Engineer: The target is an uncharacterized 21.2 kDa protein from the psbX-ycf33 intergenic region of Cyanophora paradoxa, possibly just one domain of it. The site spans helices, strands and loops, and the binder is a 116-residue nanobody.

Target sequence: MKTTKSFIIIWTFIGFLLNLLALFTPFELPLFDIADKTNTTYLRMGISFQVASNLFISCVSGATPAKYAQILYLIIGIFGEPLYMTGNSYDMTQDPSWGYVIGSFGASERAGEKAFEKKLSLLNILISSYSGLFVIHAYGAIGLLLHSKSWEHWKSYLIMYSLIPLPSQLVMIFLTSILAFLFRKILD

Starting nanobody: QLQLVESGGGLVQAGGSMRLSCAASGSISGYIMGWHRQAPGKQRELVAAIYVGATAYDDSVKGRFTISRDNTKNTVYLQMNSLKVEDTAVYYCARAGDFAGLWDYWGQGTQVTVSS

Analyst: Every structure and outcome here comes from computation rather than measurement. Numbering runs sequentially along each chain, without an antibody scheme. Each trial modifies the best design so far, the parent sequence.

Engineer: What comes of I32R in CDR1, with D98N and G101P in CDR3?

Analyst: The trio ranks better and enters the parent sequence. Binder Arg32 lies against target Met160 and Tyr161, as isoleucine does, while position 98 loses its charge and trades target Leu23 for Ile47. Pro101 meets target Asp95, Trp98 and Val101, where glycine offers little contact. That packing may help, but no replacement can be credited alone.

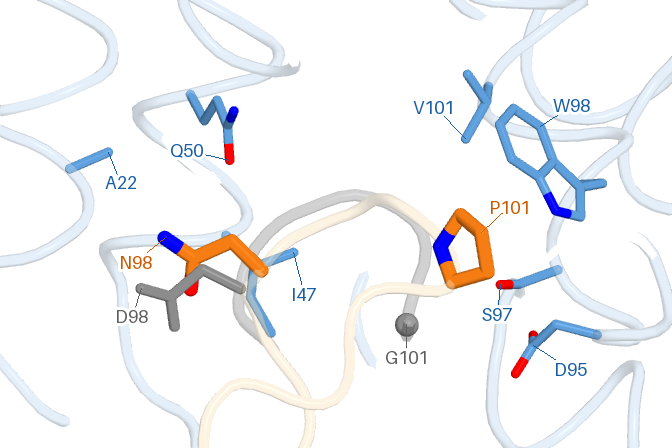
D98N and G101P near target Ile47, Asp95, Trp98 and Val101, with old side chains gray, new ones orange and target residues blue. Throughout, dashed lines are the polar contacts of just the one model drawn; the description keeps to bonds found in a majority of the models.

Engineer: How about R32P, Y51N and P101N?

Analyst: They are predicted to be very harmful, leaving no reliable pose. In the parent sequence, CDR2 Tyr51 covers target Leu43, Ile47, Met160 and Ile164. Asparagine probably suits that hydrophobic patch poorly, though the other replacements also disturb packing positions.

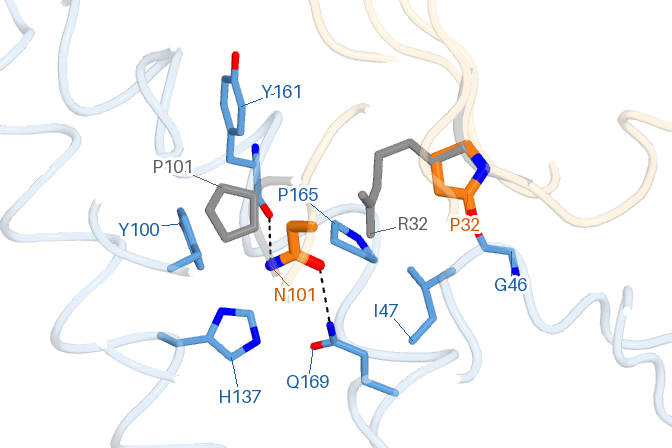
P101N and R32P near target Tyr100 and Tyr161, with the old binder overlaid on the new pose.

Engineer: And G53T with T55Y, in CDR2?

Analyst: The pair is predicted to be neutral and is not kept. Binder Thr53 newly grazes target Thr41 and Ile164, while position 55 still only skims target Ser156 and Met160. The pose shifts, but both positions seem peripheral.

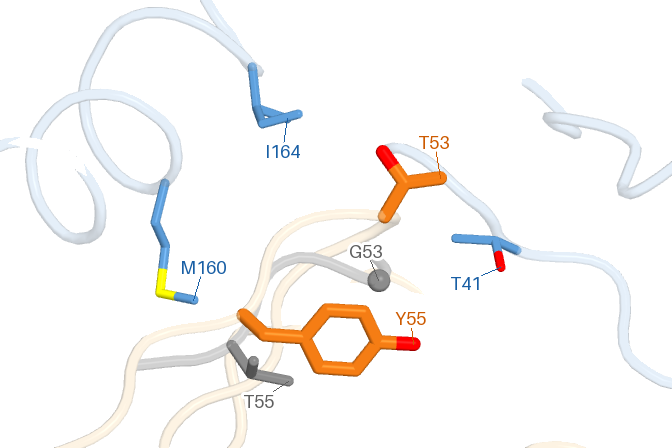
T55Y and G53T beside target Thr41, Met160 and Ile164.

Engineer: What do G30I, Y31E and A49I do?

Analyst: This trial ranks far worse, with no trustworthy placement. In the parent sequence, binder Gly30 brushes the target strand from Tyr42 to Arg44, Tyr31 hydrogen-bonds to target Arg44, and Ala49 rests on target Met160. Either isoleucine could crowd the interface, or the lost tyrosine could matter.

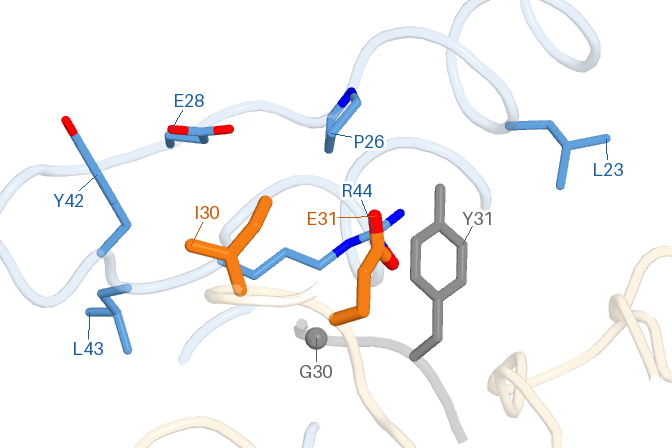
G30I and Y31E near target Tyr42, Leu43 and Arg44.

Engineer: What about I50H in CDR2?

Analyst: It is predicted to be deleterious. Isoleucine hardly reaches target Met160, whereas histidine hydrogen-bonds to target Asp33. However, binder Ala49 and Val52 lose their packing on target Met160 and Ile164, respectively, which may outweigh the polar gain.

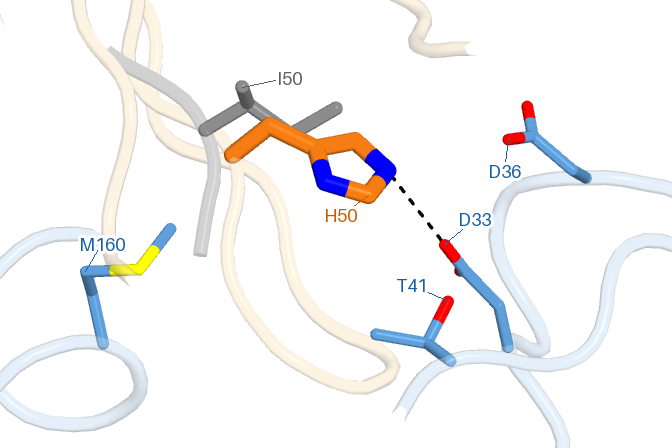
I50H with target Asp33 and Met160.

Engineer: How do Y51W, A54W and D104K fare?

Analyst: They rank far worse, and the pose becomes uncertain. Binder Tyr51 and Ala54 both sit against target Ile164 in the parent sequence, so two tryptophans may not fit. The charge reversal at binder position 104, near target Pro82, cannot be judged separately.

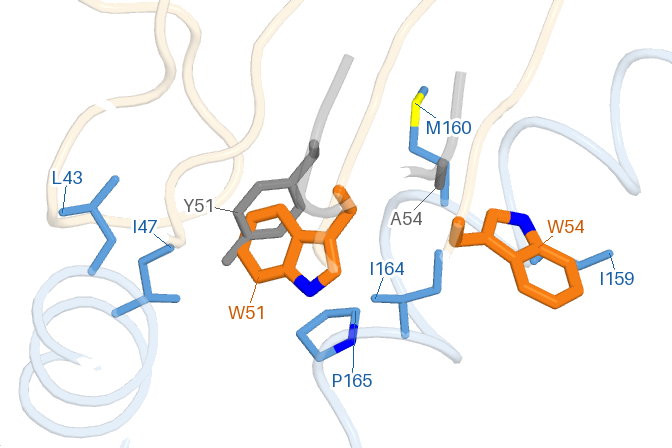
Y51W and A54W around target Met160 and Ile164.

Engineer: And G30I alone?

Analyst: It is predicted to be strongly deleterious, again without a dependable pose. Binder Gly30 may be needed for its small size or backbone freedom beside the target strand. This replacement could account for the earlier result with Y31E and A49I, leaving their effects unknown.

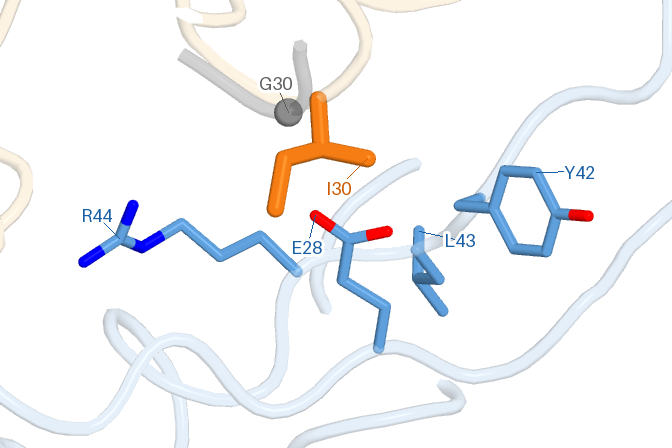
G30I beside target Glu28, Tyr42 and Arg44.

Engineer: What happens with R32F and N98D?

Analyst: The design ranks worse. Binder Phe32 retains the packing on target Met160 and Tyr161, but the pose shifts. Where binder Asn98 touches target Gly46 and Ile47, aspartate instead lies near target Glu81, so charge repulsion may contribute.

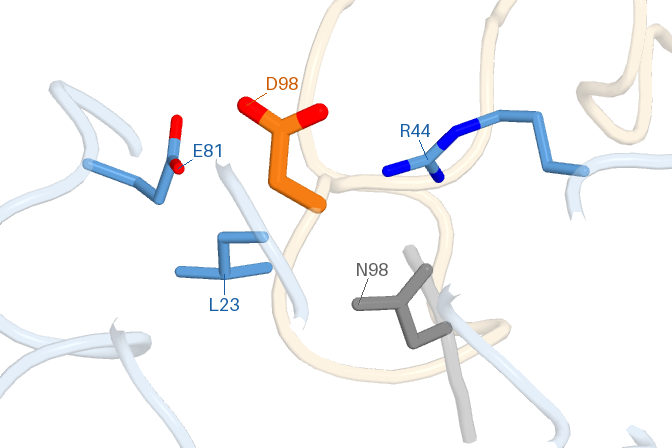
N98D near target Leu23, Arg44 and Glu81, with the old binder overlaid on the new pose.

Engineer: What of Y51D, V52P and P101F?

Analyst: Together they are predicted to be very harmful, and no convincing complex emerges. Aspartate puts a charge where binder Tyr51 covers hydrophobic residues. Proline may also distort CDR2 where Val52 meets target Thr41 and Ile164. The part played by P101F is unresolved here.

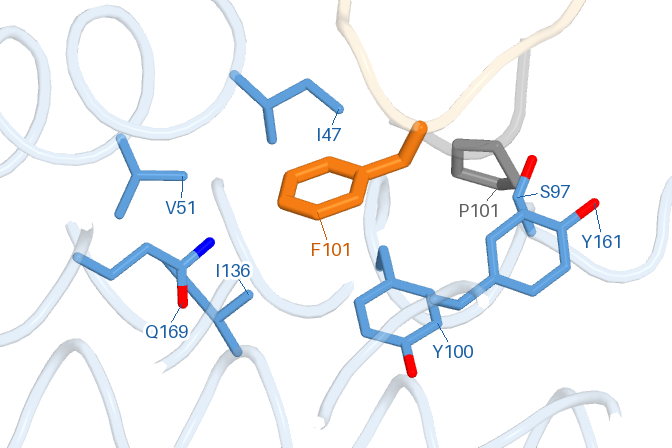
P101F near target Ser97, Tyr100 and Ile136, with the old binder overlaid on the new pose.

Engineer: And P101F paired with V52Y?

Analyst: That is predicted to be harmless, though the parent sequence stays. Binder Tyr52 keeps valine's contacts, adding target Leu43 and a hydrogen bond to the target Arg44 backbone. Phe101 exchanges proline's partners for target Tyr100 and Ile136, and its backbone bonds to target Ser97. This tolerance points toward the CDR2 replacements as the previous trial's problem.

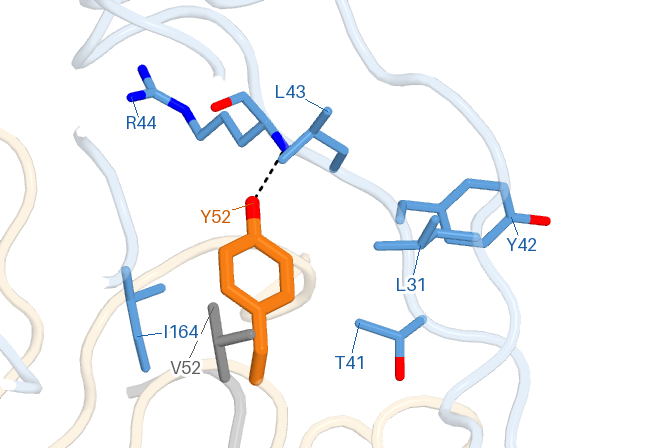
V52Y among target Thr41, Leu43, Arg44 and Ile164.

Engineer: How about I50L with P101I?

Analyst: They rank about level and are set aside. Binder Leu50, like isoleucine, only grazes target Met160. Ile101 preserves proline's partners and adds a backbone hydrogen bond to target Ser97, suggesting that the proline ring is dispensable.

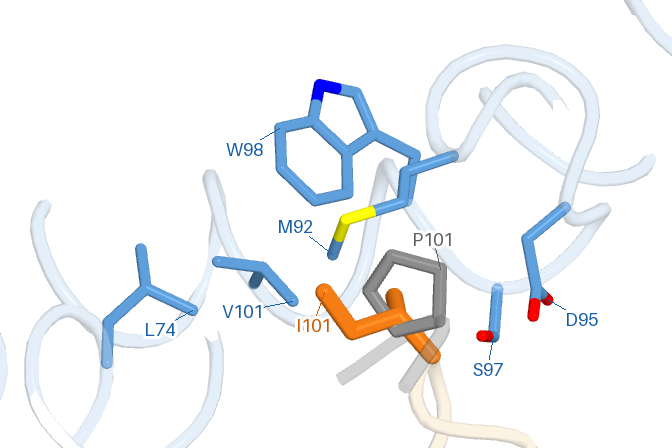
P101I against target Asp95, Ser97, Trp98 and Val101.

Engineer: What does F99I do in CDR3?

Analyst: It is predicted to be neutral and is not adopted. The pose shifts, and binder position 99 leaves target Gln50 for Leu23, Tyr73 and Tyr84. One packing arrangement apparently substitutes for another.

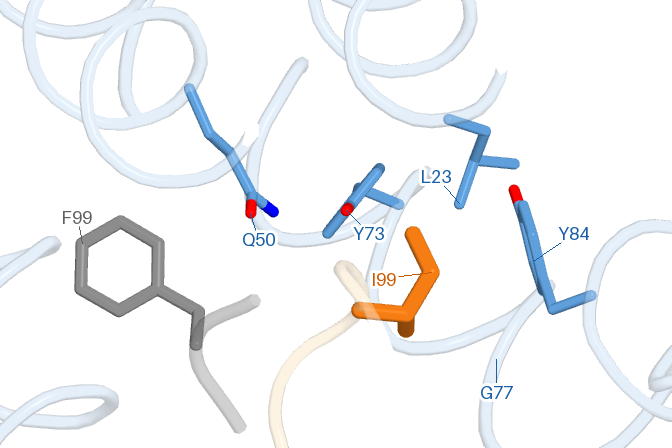
F99I near target Leu23, Gln50, Tyr73 and Tyr84, with the old binder overlaid on the new pose.

Engineer: And A56L with A100L?

Analyst: The pair is predicted to be beneficial and joins the parent sequence. CDR2 Leu56 presents a larger hydrophobic side chain to the same target residues, Ser156, Tyr157 and Met160. CDR3 Leu100 settles against target Val101, which alanine scarcely reaches. Fuller packing at either position could explain the gain.

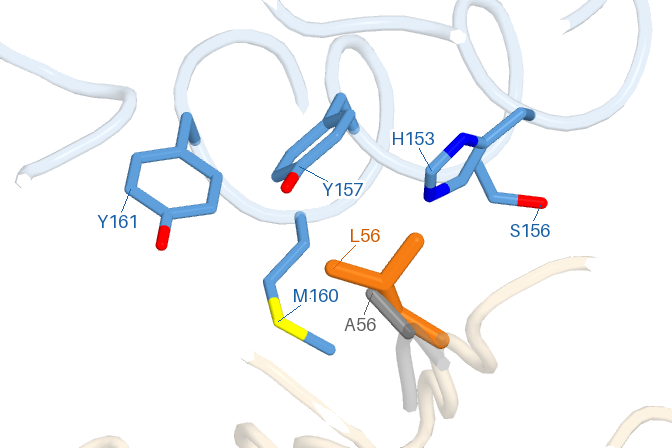
A56L against target Ser156, Tyr157 and Met160.

Engineer: What comes of R32T, A49F and F99I?

Analyst: They rank far worse, with no credible pose. Threonine may not reproduce binder Arg32's packing and its current hydrogen bond to target Tyr161, while phenylalanine may overfill Ala49's space against target Met160. F99I is less suspect, given its earlier neutrality.

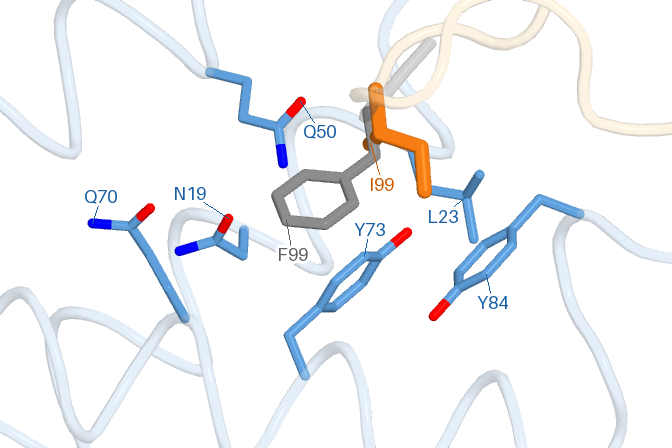
F99I near target Leu23, Gln50 and Tyr73.

Engineer: How do F99M and Y105Q fare?

Analyst: They are predicted to be harmless, but are not carried forward. Flexible Met99 keeps phenylalanine's contacts with target Leu23, Gln50 and Tyr73, adding Asn19 and Ala22. Binder position 105 merely brushes target Met85 instead of Leu83. Losses elsewhere may offset the additions.

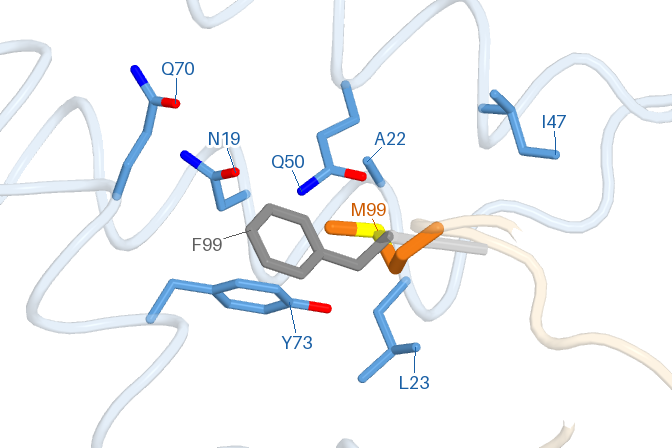
F99M among target Asn19, Ala22, Leu23, Gln50 and Tyr73.

Engineer: What about D104G in CDR3?

Analyst: It ranks far better, giving a new parent sequence. Binder Asp104 leans on target Tyr84, whereas glycine only skims target Pro82 and Leu83, so local contacts do not explain the gain. Removing the charge or freeing the backbone may let the nanobody seat differently. Elsewhere, binder Ala54 gains packing on target Met160 and Ile164.

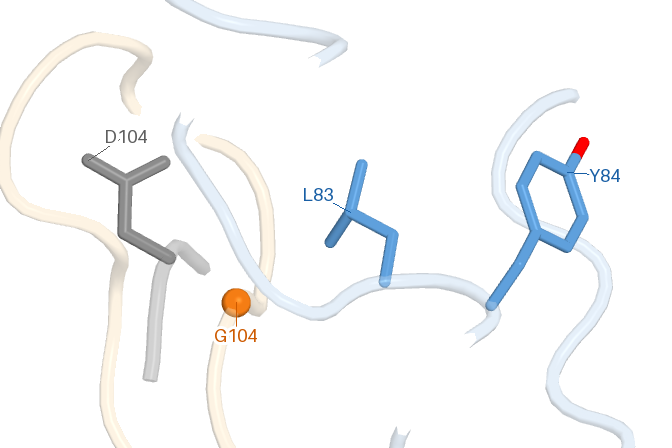
D104G beside target Leu83 and Tyr84.

Engineer: And L100P?

Analyst: That replacement is predicted to be harmful. Binder Leu100 now lies along target helix residues Tyr73, Leu74, Gly77 and Ile78, and proline loses Tyr73. Binder Asn98 also loses its backbone hydrogen bond to target Glu81, and Phe99 leaves target Leu23. Proline's shorter reach and constrained backbone may unsettle the loop.

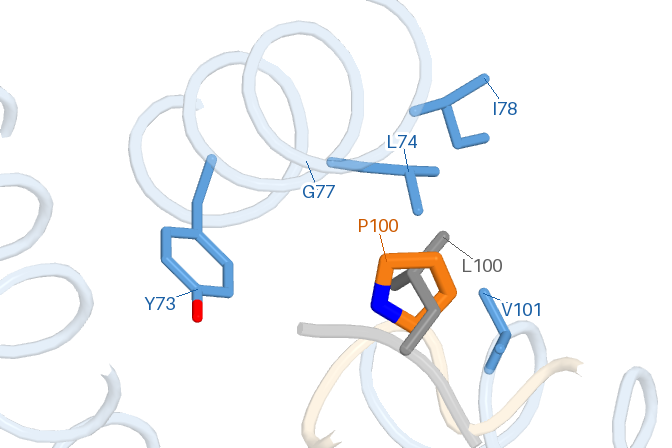
L100P against target Tyr73, Leu74, Gly77 and Ile78.

Engineer: What happens with L56A, N98D and G104D?

Analyst: These reversions are predicted to be strongly deleterious. Binder Ala56 keeps leucine's partners with less bulk. Asp98 swaps the bond to target Glu81 for a salt bridge with target Arg44, and Asp104 regains target Tyr84 and forms a backbone hydrogen bond with target Thr86. Yet binder Ala54 loses target Met160 and Ile164. Losing Gly104 probably matters, given its effect alone.

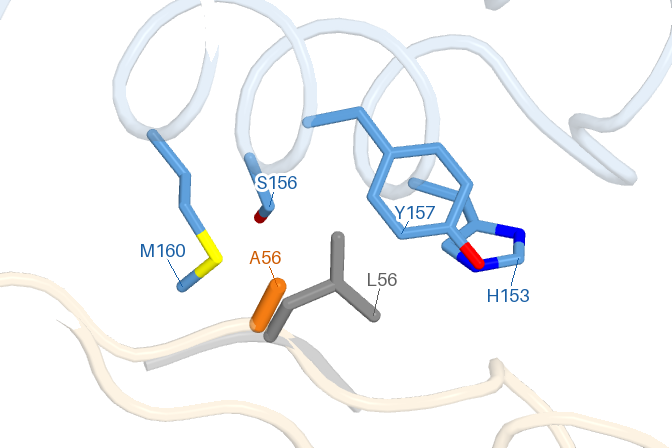
L56A near target Ser156, Tyr157 and Met160.

Engineer: How about A49Y with A54I?

Analyst: The pair ranks far worse. Both keep alanine's contacts, with binder Tyr49 adding target Tyr157 and Ile54 adding target Ile159. But the pose shifts, separating binder Arg32 from target Met160 and breaking the salt bridge between binder Glu45 and target Lys149. The extra bulk may push the nanobody out of position.

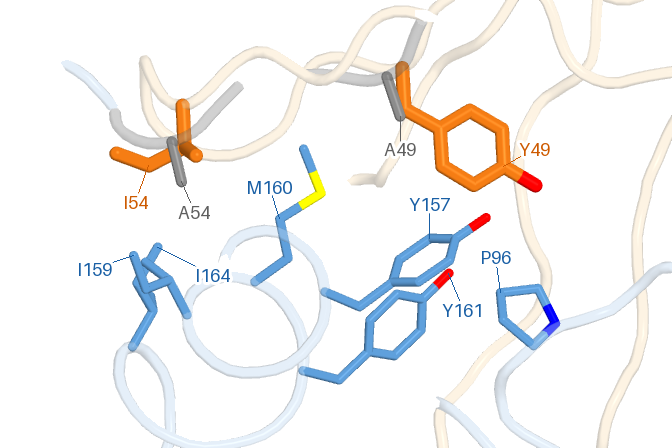
A54I and A49Y around target Tyr157, Ile159, Met160 and Ile164.

Engineer: Which design is best overall?

Analyst: The one carrying I32R, A56L, D98N, A100L, G101P and D104G. It ranks far better than the start and has a confidently predicted interface.

Its sequence: QLQLVESGGGLVQAGGSMRLSCAASGSISGYRMGWHRQAPGKQRELVAAIYVGATLYDDSVKGRFTISRDNTKNTVYLQMNSLKVEDTAVYYCARAGNFLPLWGYWGQGTQVTVSS

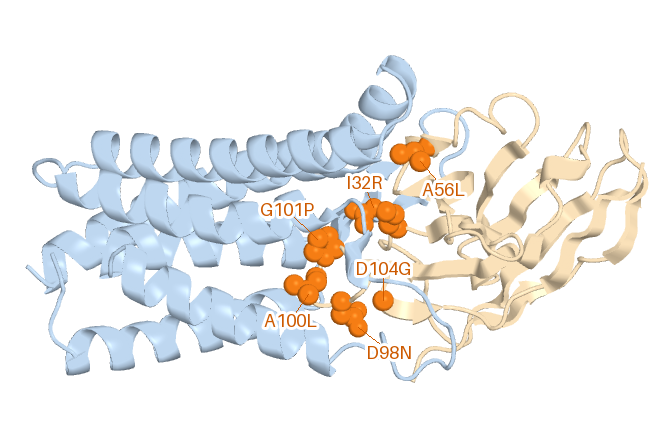
The whole final complex, with the target pale blue, the binder pale orange and side chains that differ from the start as orange spheres.

Engineer: What does this target want from a binder?

Analyst: The predictions favor closely fitted hydrophobic cover over target Tyr157, Met160, Tyr161 and Ile164. The binder supplies it through small Ala49 and Ala54, aromatic Tyr51, aliphatic Val52 and Leu56, and the long side chain of Arg32.

In CDR3, they favor hydrophobic residues at 99 and 100 against the target helix around Tyr73, uncharged asparagine at 98, and most clearly glycine at 104. Positions 99 and 101 accept several nonpolar shapes. Around these, binder Tyr31 meets target Arg44, binder Trp103 and Trp106 meet target Tyr90, and acidic binder Glu45 and Asp58 pair with target Lys149.

The predictions disfavor isoleucine at binder position 30, histidine at 50 and proline at 100. They also argue against enlarging 49 or 54, replacing Tyr51 or restoring Asp98, although that evidence comes only from combined replacements. Added bulk or hydrogen bonds appear useful only when the main hydrophobic packing stays in place.